Student: The starting design is a nanobody against dephospho-CoA kinase from Muribaculaceae.

Target: MASRLIAITGGIGSGKSVVSRILKVMGYAVYDTDTQARRLMNQSADVKARLVACFGPEIYHNGLLNAPRLSQIVFGNNEALSCLNGIVHPAVRCDLRQWAGRCQSRYAFVETALLYESRLCDIVDSIWKVTAPLTTRVQRVMARNGLTEAEVLARIEAQAAEDRVNEKTHIIVNDGIEALLPQVMRLLK

Nanobody: QVQLVESGGGSVQAGGSLRLSCAASGSTLSNLDLAWFRQAPGKGREGVAVIIGGPHVSDAVKGRFTISQDNAKNTLYLQMNSLKPEDTAMYYCAAEDKDEKSFLQQFRMNFDYWGQGTQVTVSS

Computed backbone of the complex, before any changes:
Amino acid sequence: MASRLIAITGGIGSGKSVVSRILKVMGYAVYDTDTQARRLMNQSADVKARLVACFGPEIYHNGLLNAPRLSQIVFGNNEALSCLNGIVHPAVRCDLRQWAGRCQSRYAFVETALLYESRLCDIVDSIWKVTAPLTTRVQRVMARNGLTEAEVLARIEAQAAEDRVNEKTHIIVNDGIEALLPQVMRLLK
Amino acid sequence: QVQLVESGGGSVQAGGSLRLSCAASGSTLSNLDLAWFRQAPGKGREGVAVIIGGPHVSDAVKGRFTISQDNAKNTLYLQMNSLKPEDTAMYYCAAEDKDEKSFLQQFRMNFDYWGQGTQVTVSS
């Protein structure tokens, strides 16, 4: 039987990386979509060939992705961005399935900021959404980044498409008052 | 609060030049990814130029427009040469904080901060 696949998600200021760190310390496998997307774009022959077909060979230098150049190419170009996402998101989904199939524990975790956009929501068995009260998230981001309240609220609103709760979703509260470990332990039962 | 204020717009005849400025406050330009966008009447907003890993301009303005920044003055510039009537648009300065980007997010190009715009009108 394959591992149960659990997504860890959360918006700016939620602290989802802290939950991922707790799980890693406990010995659980955590797939970081950002790290693995970077690996696939640099090391997968199929992904590289598809990216070169869309964007030309100049997005690579000595076999490594020229990320600033790719960013320039997709800048203000919805068709180019769609081509990029149409290559990378399916590659990540496929790689995640293979990785999860190799996992031998009861649970395997995937950390993502792009759960719905990447359609990883369709693959996972459940979702752990790390959240905090709006005021707490705003204050954390203001203090961390030196932004105004209005700037932080705009960033939170820009993430609205990823700010969802469905029947697969379990909430972890990271408000600085409730301990995270007991919540994680309850969900692992 | 990052505030962006454009200036330097105006009317010019085809073939002429203008230099747009975008004064930033609330953060230093070195902490920001910076861009110019434009919107002609009845059309969608389109990217004109960006500074990400160096300056880049769109194909529509290649060879005619140059984006640059002056960190001492905390100001972004768009030098527009050989202007054409189709360059007529409202021009917007846009910025996003570099430190908030993950690897995949650097390609999303979702600018958080926008100026009010400055009008450029090119007559034939």
């Amino acid at each position: 039987m394959a591992s149960r696949l659990i997504a860890i998600t959360g918006g700016i200021g939620s602290g989802k990386s802290v939950v991922s760190r707790i799980l890693k310390v406990m010995g659980y496998a955590v797939y970081d979509t950002d790290t693995q997307a970077r690996r696939l774009m640099n090391q997968s022959a199929d992904v590289k060939a598809r990216l070169v077909a869309c964007f030309g060979p100049e997005i690579y230098h000595n076999g490594l992705l020229n990320a600033p150049r790719l960013s320039q190419i997709v800048f203000g170009n919805n068709e180019a961005l769609s081509c990029l996402n149409g290559i990378v998101h399916p590659a990540v989904r496929c790689d995640l399935r293979q990785w999860a199939g190799r996992c031998q524990s009861r649970y395997a975790f995937v950390e993502t900021a792009l759960l719905y956009e990447s359609r990883l929501c369709d693959i996972v068995d459940s979702i752990w959404k790390v959240t905090a009260p709006l005021t707490t998230r705003v204050q954390r981001v203001m203090a961390r980044n030196g932004l105004t309240e209005a700037e932080v609220l705009a960033r939170i609103e820009a993430q609205a498409a990823e700010d969802r709760v469905n029947e697969k979703t379990h909430i972890i509260v990271n408000d600085g008052i409730e301990a995270l470990l007991p919540q994680v332990m309850r969900l692992l039962k | 609060q990052v505030q962006l204020v454009e200036s330097g717009g105006g009317s010019v005849q085809a073939g002429g030049s203008l230099r747009l400025s975008c004064a930033a406050s609330g953060s230093t330009l070195s902490n920001l990814d910076l861009a110019w966008f434009r919107q002609a009447p009845g059309k969608g907003r389109e990217g004109v130029a960006v500074i990400i890993g160096g300056p880049h301009v769109s194909d529509a303005v290649k060879g005619r427009f140059t984006i640059s920044q002056d960190n001492a003055k905390n100001t972004l510039y768009l030098q527009m040469n050989s202007l054409k009537p189709e360059d007529t648009a409202m021009y917007y300065c846009a910025a996003e904080d570099k430190d908030e980007k993950s690897f995949l997010q650097q390609f999303r190009m979702n600018f958080d901060y926008w100026g009010q715009g400055t009008q450029v009108t090119v007559s034939s």

How does it sit?

Tutor: Numbering sequentially along each chain, binder A35, F37, V50, M109 and F111 surround target F75, while CDR2 meets target Q72. In CDR3, F103 and L104 lie by target D34 and A37, and F107 rests against target A67, L70, S71 and L84. Binder R108 and D112 form salt bridges with target E117 and R155, respectively. All structures and outcomes here are computed estimates, not measurements.

Student: What about G to S at position 54, H to Y at position 56, D to K at position 99 and M to H at position 109? G54 and H56 touch target Q72, and M109 target F75.

Tutor: This round is predicted to be beneficial and becomes the baseline. S54 adds a hydrogen bond to target Q72, Y56 spans target R69, Q72 and F75, and H109 hydrogen-bonds to target S71. These contacts may together outweigh K99 approaching the like-charged target R155.

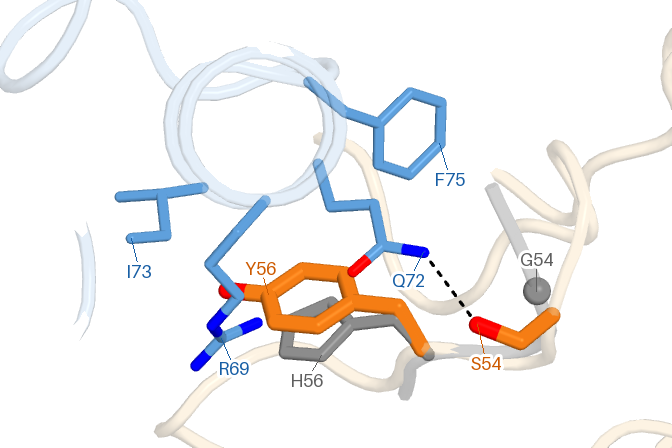
H to Y at position 56 and G to S at position 54 (old gray, new orange), with target R69, Q72 and F75 (blue). These views use one predicted model apiece and draw its polar contacts as dashes; only those that persist from model to model count as bonds in the text.

Student: And D to H at position 97, S to R at position 102, R to F at position 108 and Y to K at position 113? D97, S102 and R108 pair with target R155, D34 and E117, respectively.

Tutor: That is predicted to be strongly deleterious. F108 finds target L81 and L114, but two existing salt bridges disappear, and new ones from binder R102 and K113 apparently cannot compensate.

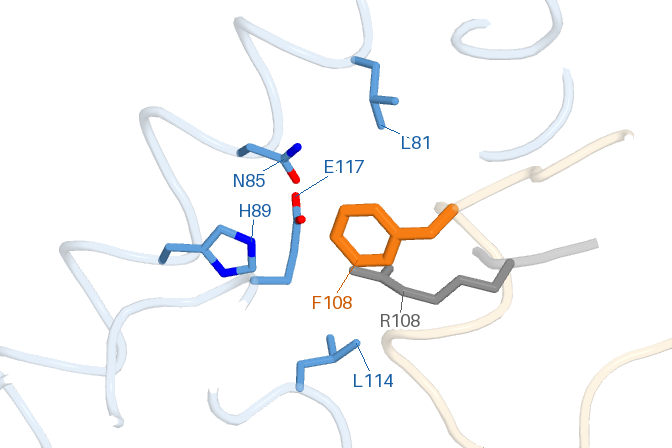
R to F at position 108, with target L81, L114 and E117.

Student: How about S to G at position 54, K to E at position 99, S to R at position 102 and D to G at position 112? S54 bonds to target Q72, S102 to target D34, and D112 to target R155.

Tutor: The set is predicted to be deleterious. R102 reaches target D32, but the glycines give up their predecessors' bonds, a likely cost.

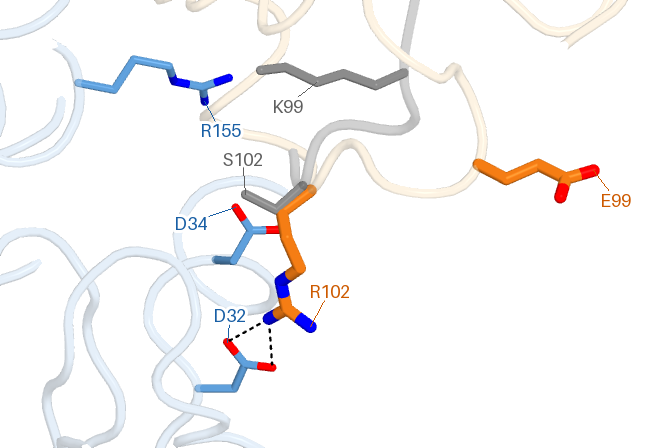
S to R at position 102 and K to E at position 99, with target D32, D34 and R155.

Student: What of K to D at position 99, K to S at position 101 and H to P at position 109? H109 contacts target S71 and F75.

Tutor: The effect is predicted to be severely deleterious, and the binder cannot be placed reliably. Proline donates no hydrogen bonds and may distort the loop.

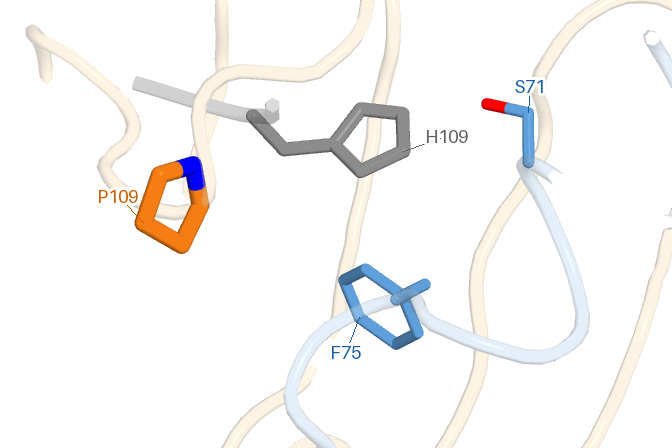
H to P at position 109, overlaid on the earlier pose by target S71 and F75.

Student: And Y to D at position 56, F to K at position 103, F to Y at position 107 and D to N at position 112? Both phenylalanines touch target M41 and nearby leucines.

Tutor: These are predicted to be highly deleterious. No dependable pose emerges, so I can only suspect that polar groups suit that greasy surface poorly.

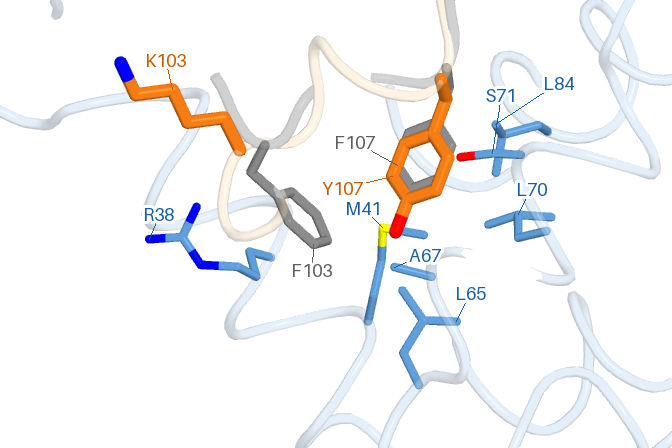
F to Y at position 107 and F to K at position 103, with target M41, L65 and L70.

Student: What about S to T at position 54, F to L at position 103, L to R at position 104 and F to V at position 107? Beside those phenylalanines, L104 touches target D34 and A37.

Tutor: This too is predicted to be strongly deleterious, with the placement uncertain. Smaller side chains and an added charge may undermine the loop's packing.

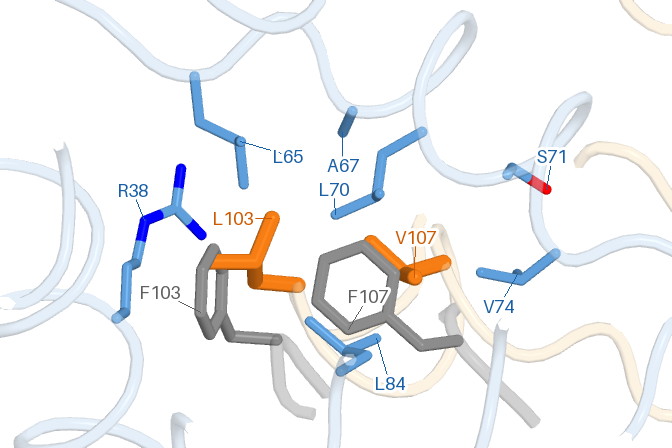
F to V at position 107 and F to L at position 103, with target L65, L70 and L84.

Student: How do L to Y at position 32, D to N at position 97 and K to S at position 101 fare? Only D97 has a steady partner, target R155.

Tutor: They are predicted to be beneficial and join the baseline. N97 trades the salt bridge for contact with target L147 and a hydrogen bond to target E151. A neutral amide plausibly suits that acidic neighbor better.

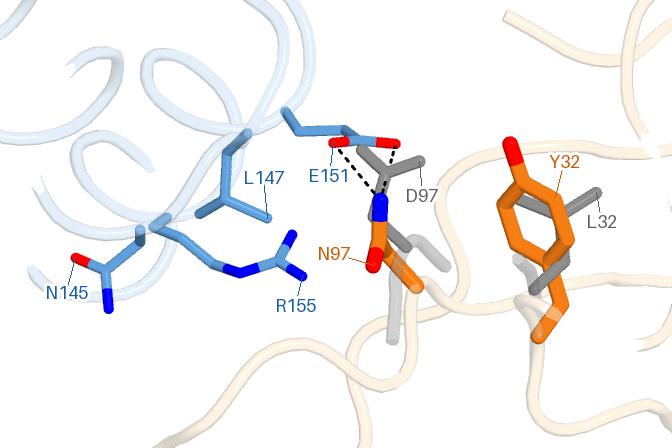
D to N at position 97 and L to Y at position 32, with target L147, E151 and R155.

Student: And D to N at position 33, E to L at position 100 and N to I at position 110? E100's backbone bonds to target N145, and N110 grazes target A154 and R155.

Tutor: The trio is predicted to be beneficial, so it carries forward. I110 settles against target A154, R155 and A158. That nonpolar packing may help, though removing two negative charges could also matter.

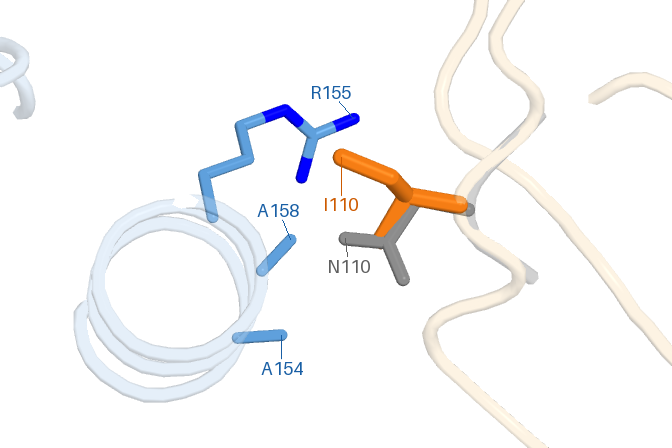
N to I at position 110, with target A154, R155 and A158.

Student: What of Y to K at position 56, L to Y at position 104, R to E at position 108 and D to K at position 112? The originals touch target Q72, A37, E117 and R155, respectively.

Tutor: This is predicted to be sharply deleterious. The charge reversals erase both salt bridges, probably outweighing Y104's new hydrogen bond to target N85.

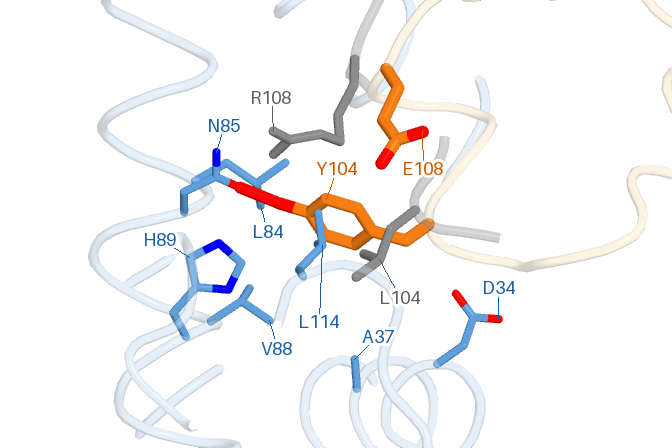
L to Y at position 104 and R to E at position 108, with target D34, N85 and L114.

Student: How about K to R at position 99, F to N at position 107 and D to N at position 112? They currently meet target L147, L70 and R155, respectively.

Tutor: Together they are predicted to be strongly deleterious. N107 puts an amide among target L70, V74 and L84, and N112 loses the salt bridge. Either could hurt.

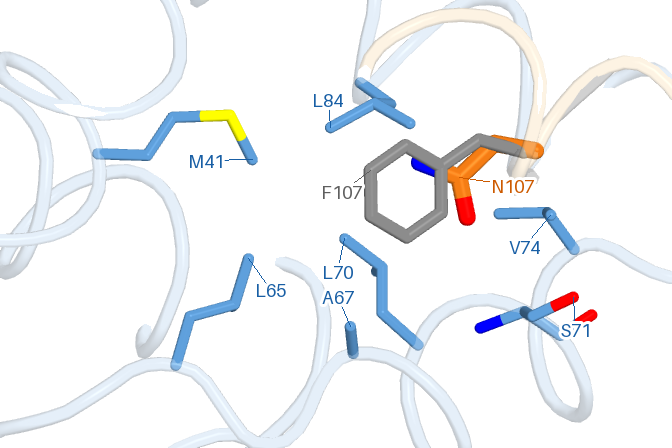
F to N at position 107, with target L70, V74 and L84.

Student: And A to F at position 35, V to W at position 50, I to H at position 52 and Y to D at position 56? The first two touch target F75, the others target Q72.

Tutor: The round is predicted to be highly deleterious. D56 only brushes target R69, and S54 loses its bonds to target Q72. The larger rings still touch target F75 but may crowd it.

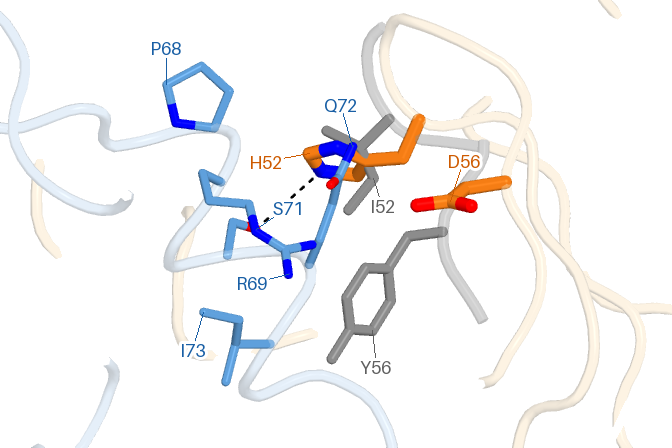
I to H at position 52 and Y to D at position 56, with target R69, S71 and Q72.

Student: What about N to D at position 97, F to L at position 103 and L to R at position 104? N97 bonds to target E151, and the other two backbones to target D34.

Tutor: That is predicted to be severely deleterious. D97 faces a like charge, both backbone bonds vanish, and L103 moves to target I12 and L147, suggesting a displaced loop.

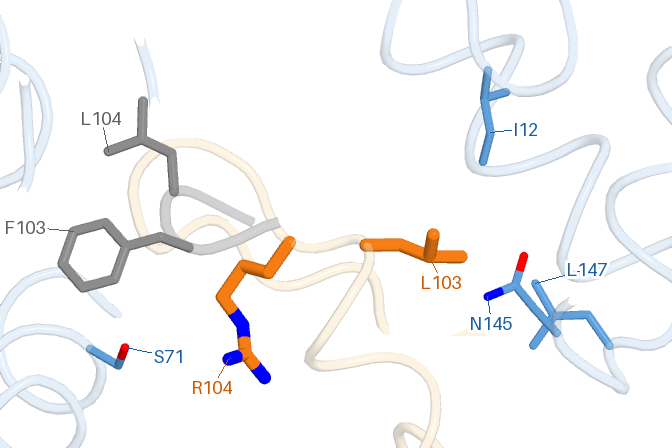
F to L at position 103 and L to R at position 104, with the old binder overlaid on the new pose by target I12, S71 and L147.

Student: What follows from S to V at position 54, Q to R at position 106 and H to Y at position 109? S54 bonds to target Q72, the others to target S71.

Tutor: The result is predicted to be strongly deleterious. Bonds involving backbone survive, but V54 and Y109 each lose one between side chains, which may explain part of it.

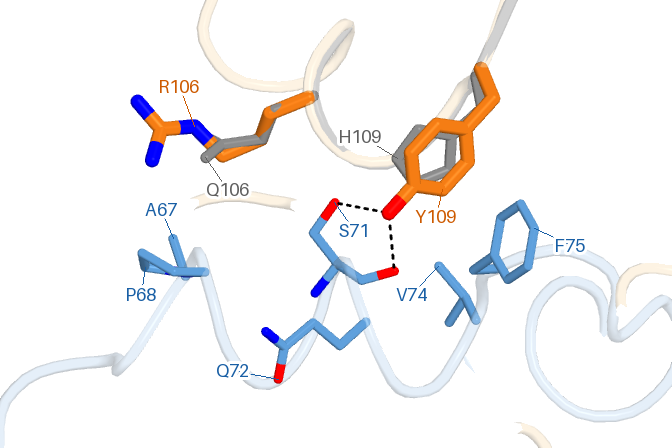
H to Y at position 109 and Q to R at position 106, with target A67, S71 and F75.

Student: And S to L at position 102, H to N at position 109 and Y to R at position 113? They contact target D34, S71 and E151, respectively.

Tutor: These are predicted to be very deleterious. N109 retains only target F75, and R113 lacks tyrosine's hydrogen bonds to target T148 and E151. Lost polar contacts seem the likely cause.

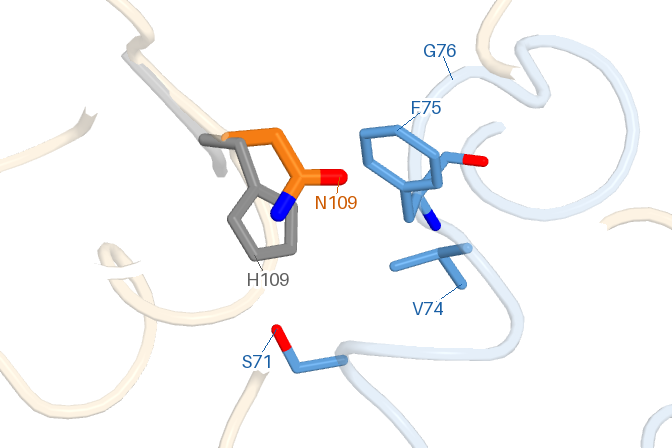
H to N at position 109, with target S71 and F75.

Student: How about A to L at position 35, F to M at position 107 and I to F at position 110? They lie against target F75, L70 and A154, respectively.

Tutor: This combination is predicted to be strongly deleterious. Most contacts persist, including all of binder position 107's, so they do not explain so large a drop.

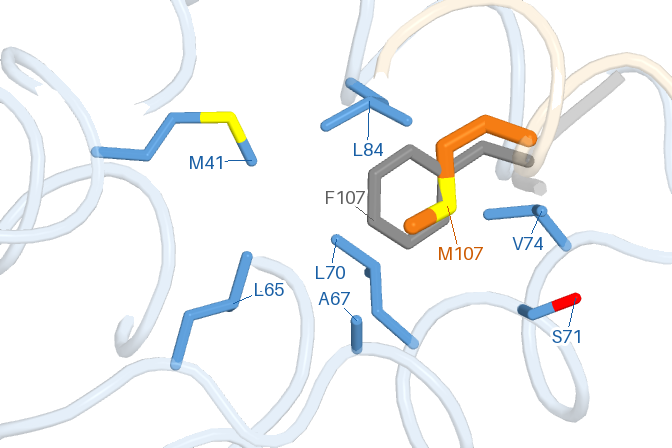
F to M at position 107, with target A67, L70 and L84.

Student: What of A to F at position 35, N to Y at position 97, Q to N at position 106 and I to L at position 110? Their respective partners include target F75, E151, S71 and A158.

Tutor: The substitutions are predicted to be highly deleterious. Y97 loses the hydrogen bond to target E151, and L110 misses target A158. Binder G47's backbone bond to target G76 also goes, perhaps through crowding by binder F35.

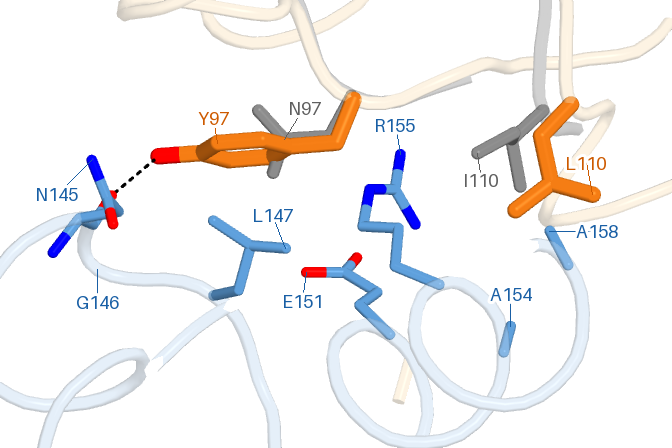
N to Y at position 97 and I to L at position 110, with target L147, E151 and A158.

Student: And Y to R at position 32, F to P at position 107, R to W at position 108 and F to G at position 111? These touch target E151, L70, E117 and F75, respectively.

Tutor: That is predicted to be severely deleterious, leaving no trustworthy pose. Removing three rings and a salt-bridging arginine probably strips away too much support.

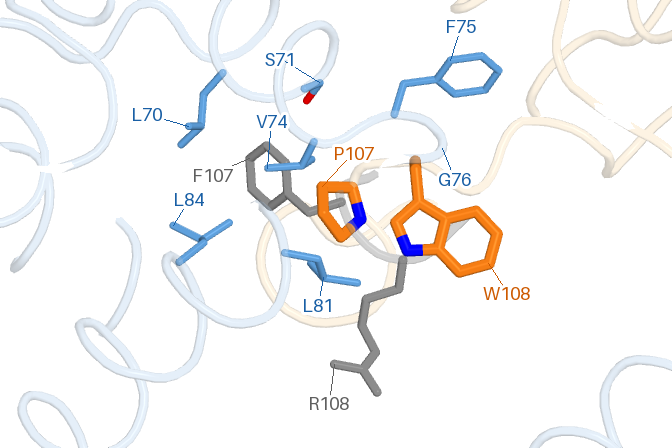
F to P at position 107 and R to W at position 108, with target L70, F75 and L84.

Student: What about S to T at position 102, F to L at position 107 and Y to K at position 113? They meet target D34, L84 and E151, respectively.

Tutor: This round is predicted to be strongly deleterious. T102 gains a hydrogen bond to target D34, but L107 loses target S71 and L84, and K113 has no steady partner. The losses presumably dominate.

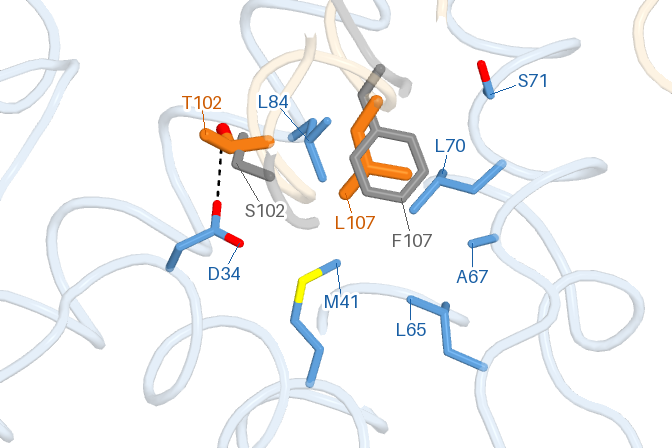
F to L at position 107 and S to T at position 102, with target D34, L70 and L84.

Student: Which design comes out best?

Tutor: The baseline combining the first, seventh and eighth rounds, predicted to be far better than the start: QVQLVESGGGSVQAGGSLRLSCAASGSTLSNYNLAWFRQAPGKGREGVAVIIGSPYVSDAVKGRFTISQDNAKNTLYLQMNSLKPEDTAMYYCAAENKKLSSFLQQFRHIFDYWGQGTQVTVSS

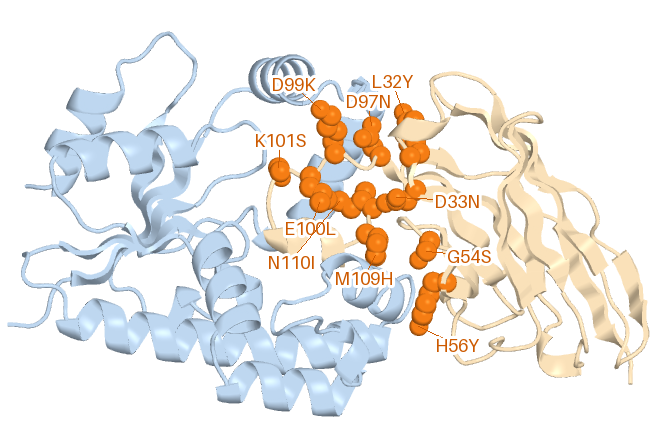
The final complex, with target pale blue, binder pale orange and side chains that differ from the start as orange spheres.

Student: So what does this target want?

Tutor: Substitutions come in groups, so individual roles are inferred. The predictions favor binder F103, L104 and F107 against the target's helices, compact A35 and V50 beside target F75, and I110 by target A154 and A158. They favor hydrogen bonds from S54 to target Q72, with binder Y56 packed alongside, from H109 to target S71, and from Y32, N97 and Y113 to target E151. Binder R108 and D112 supply charges complementary to target E117 and R155. The predictions disfavor combinations that remove those charges, replace binder F107 even with another nonpolar residue, add bulk at positions 35 and 50, or put proline into CDR3's contact stretch.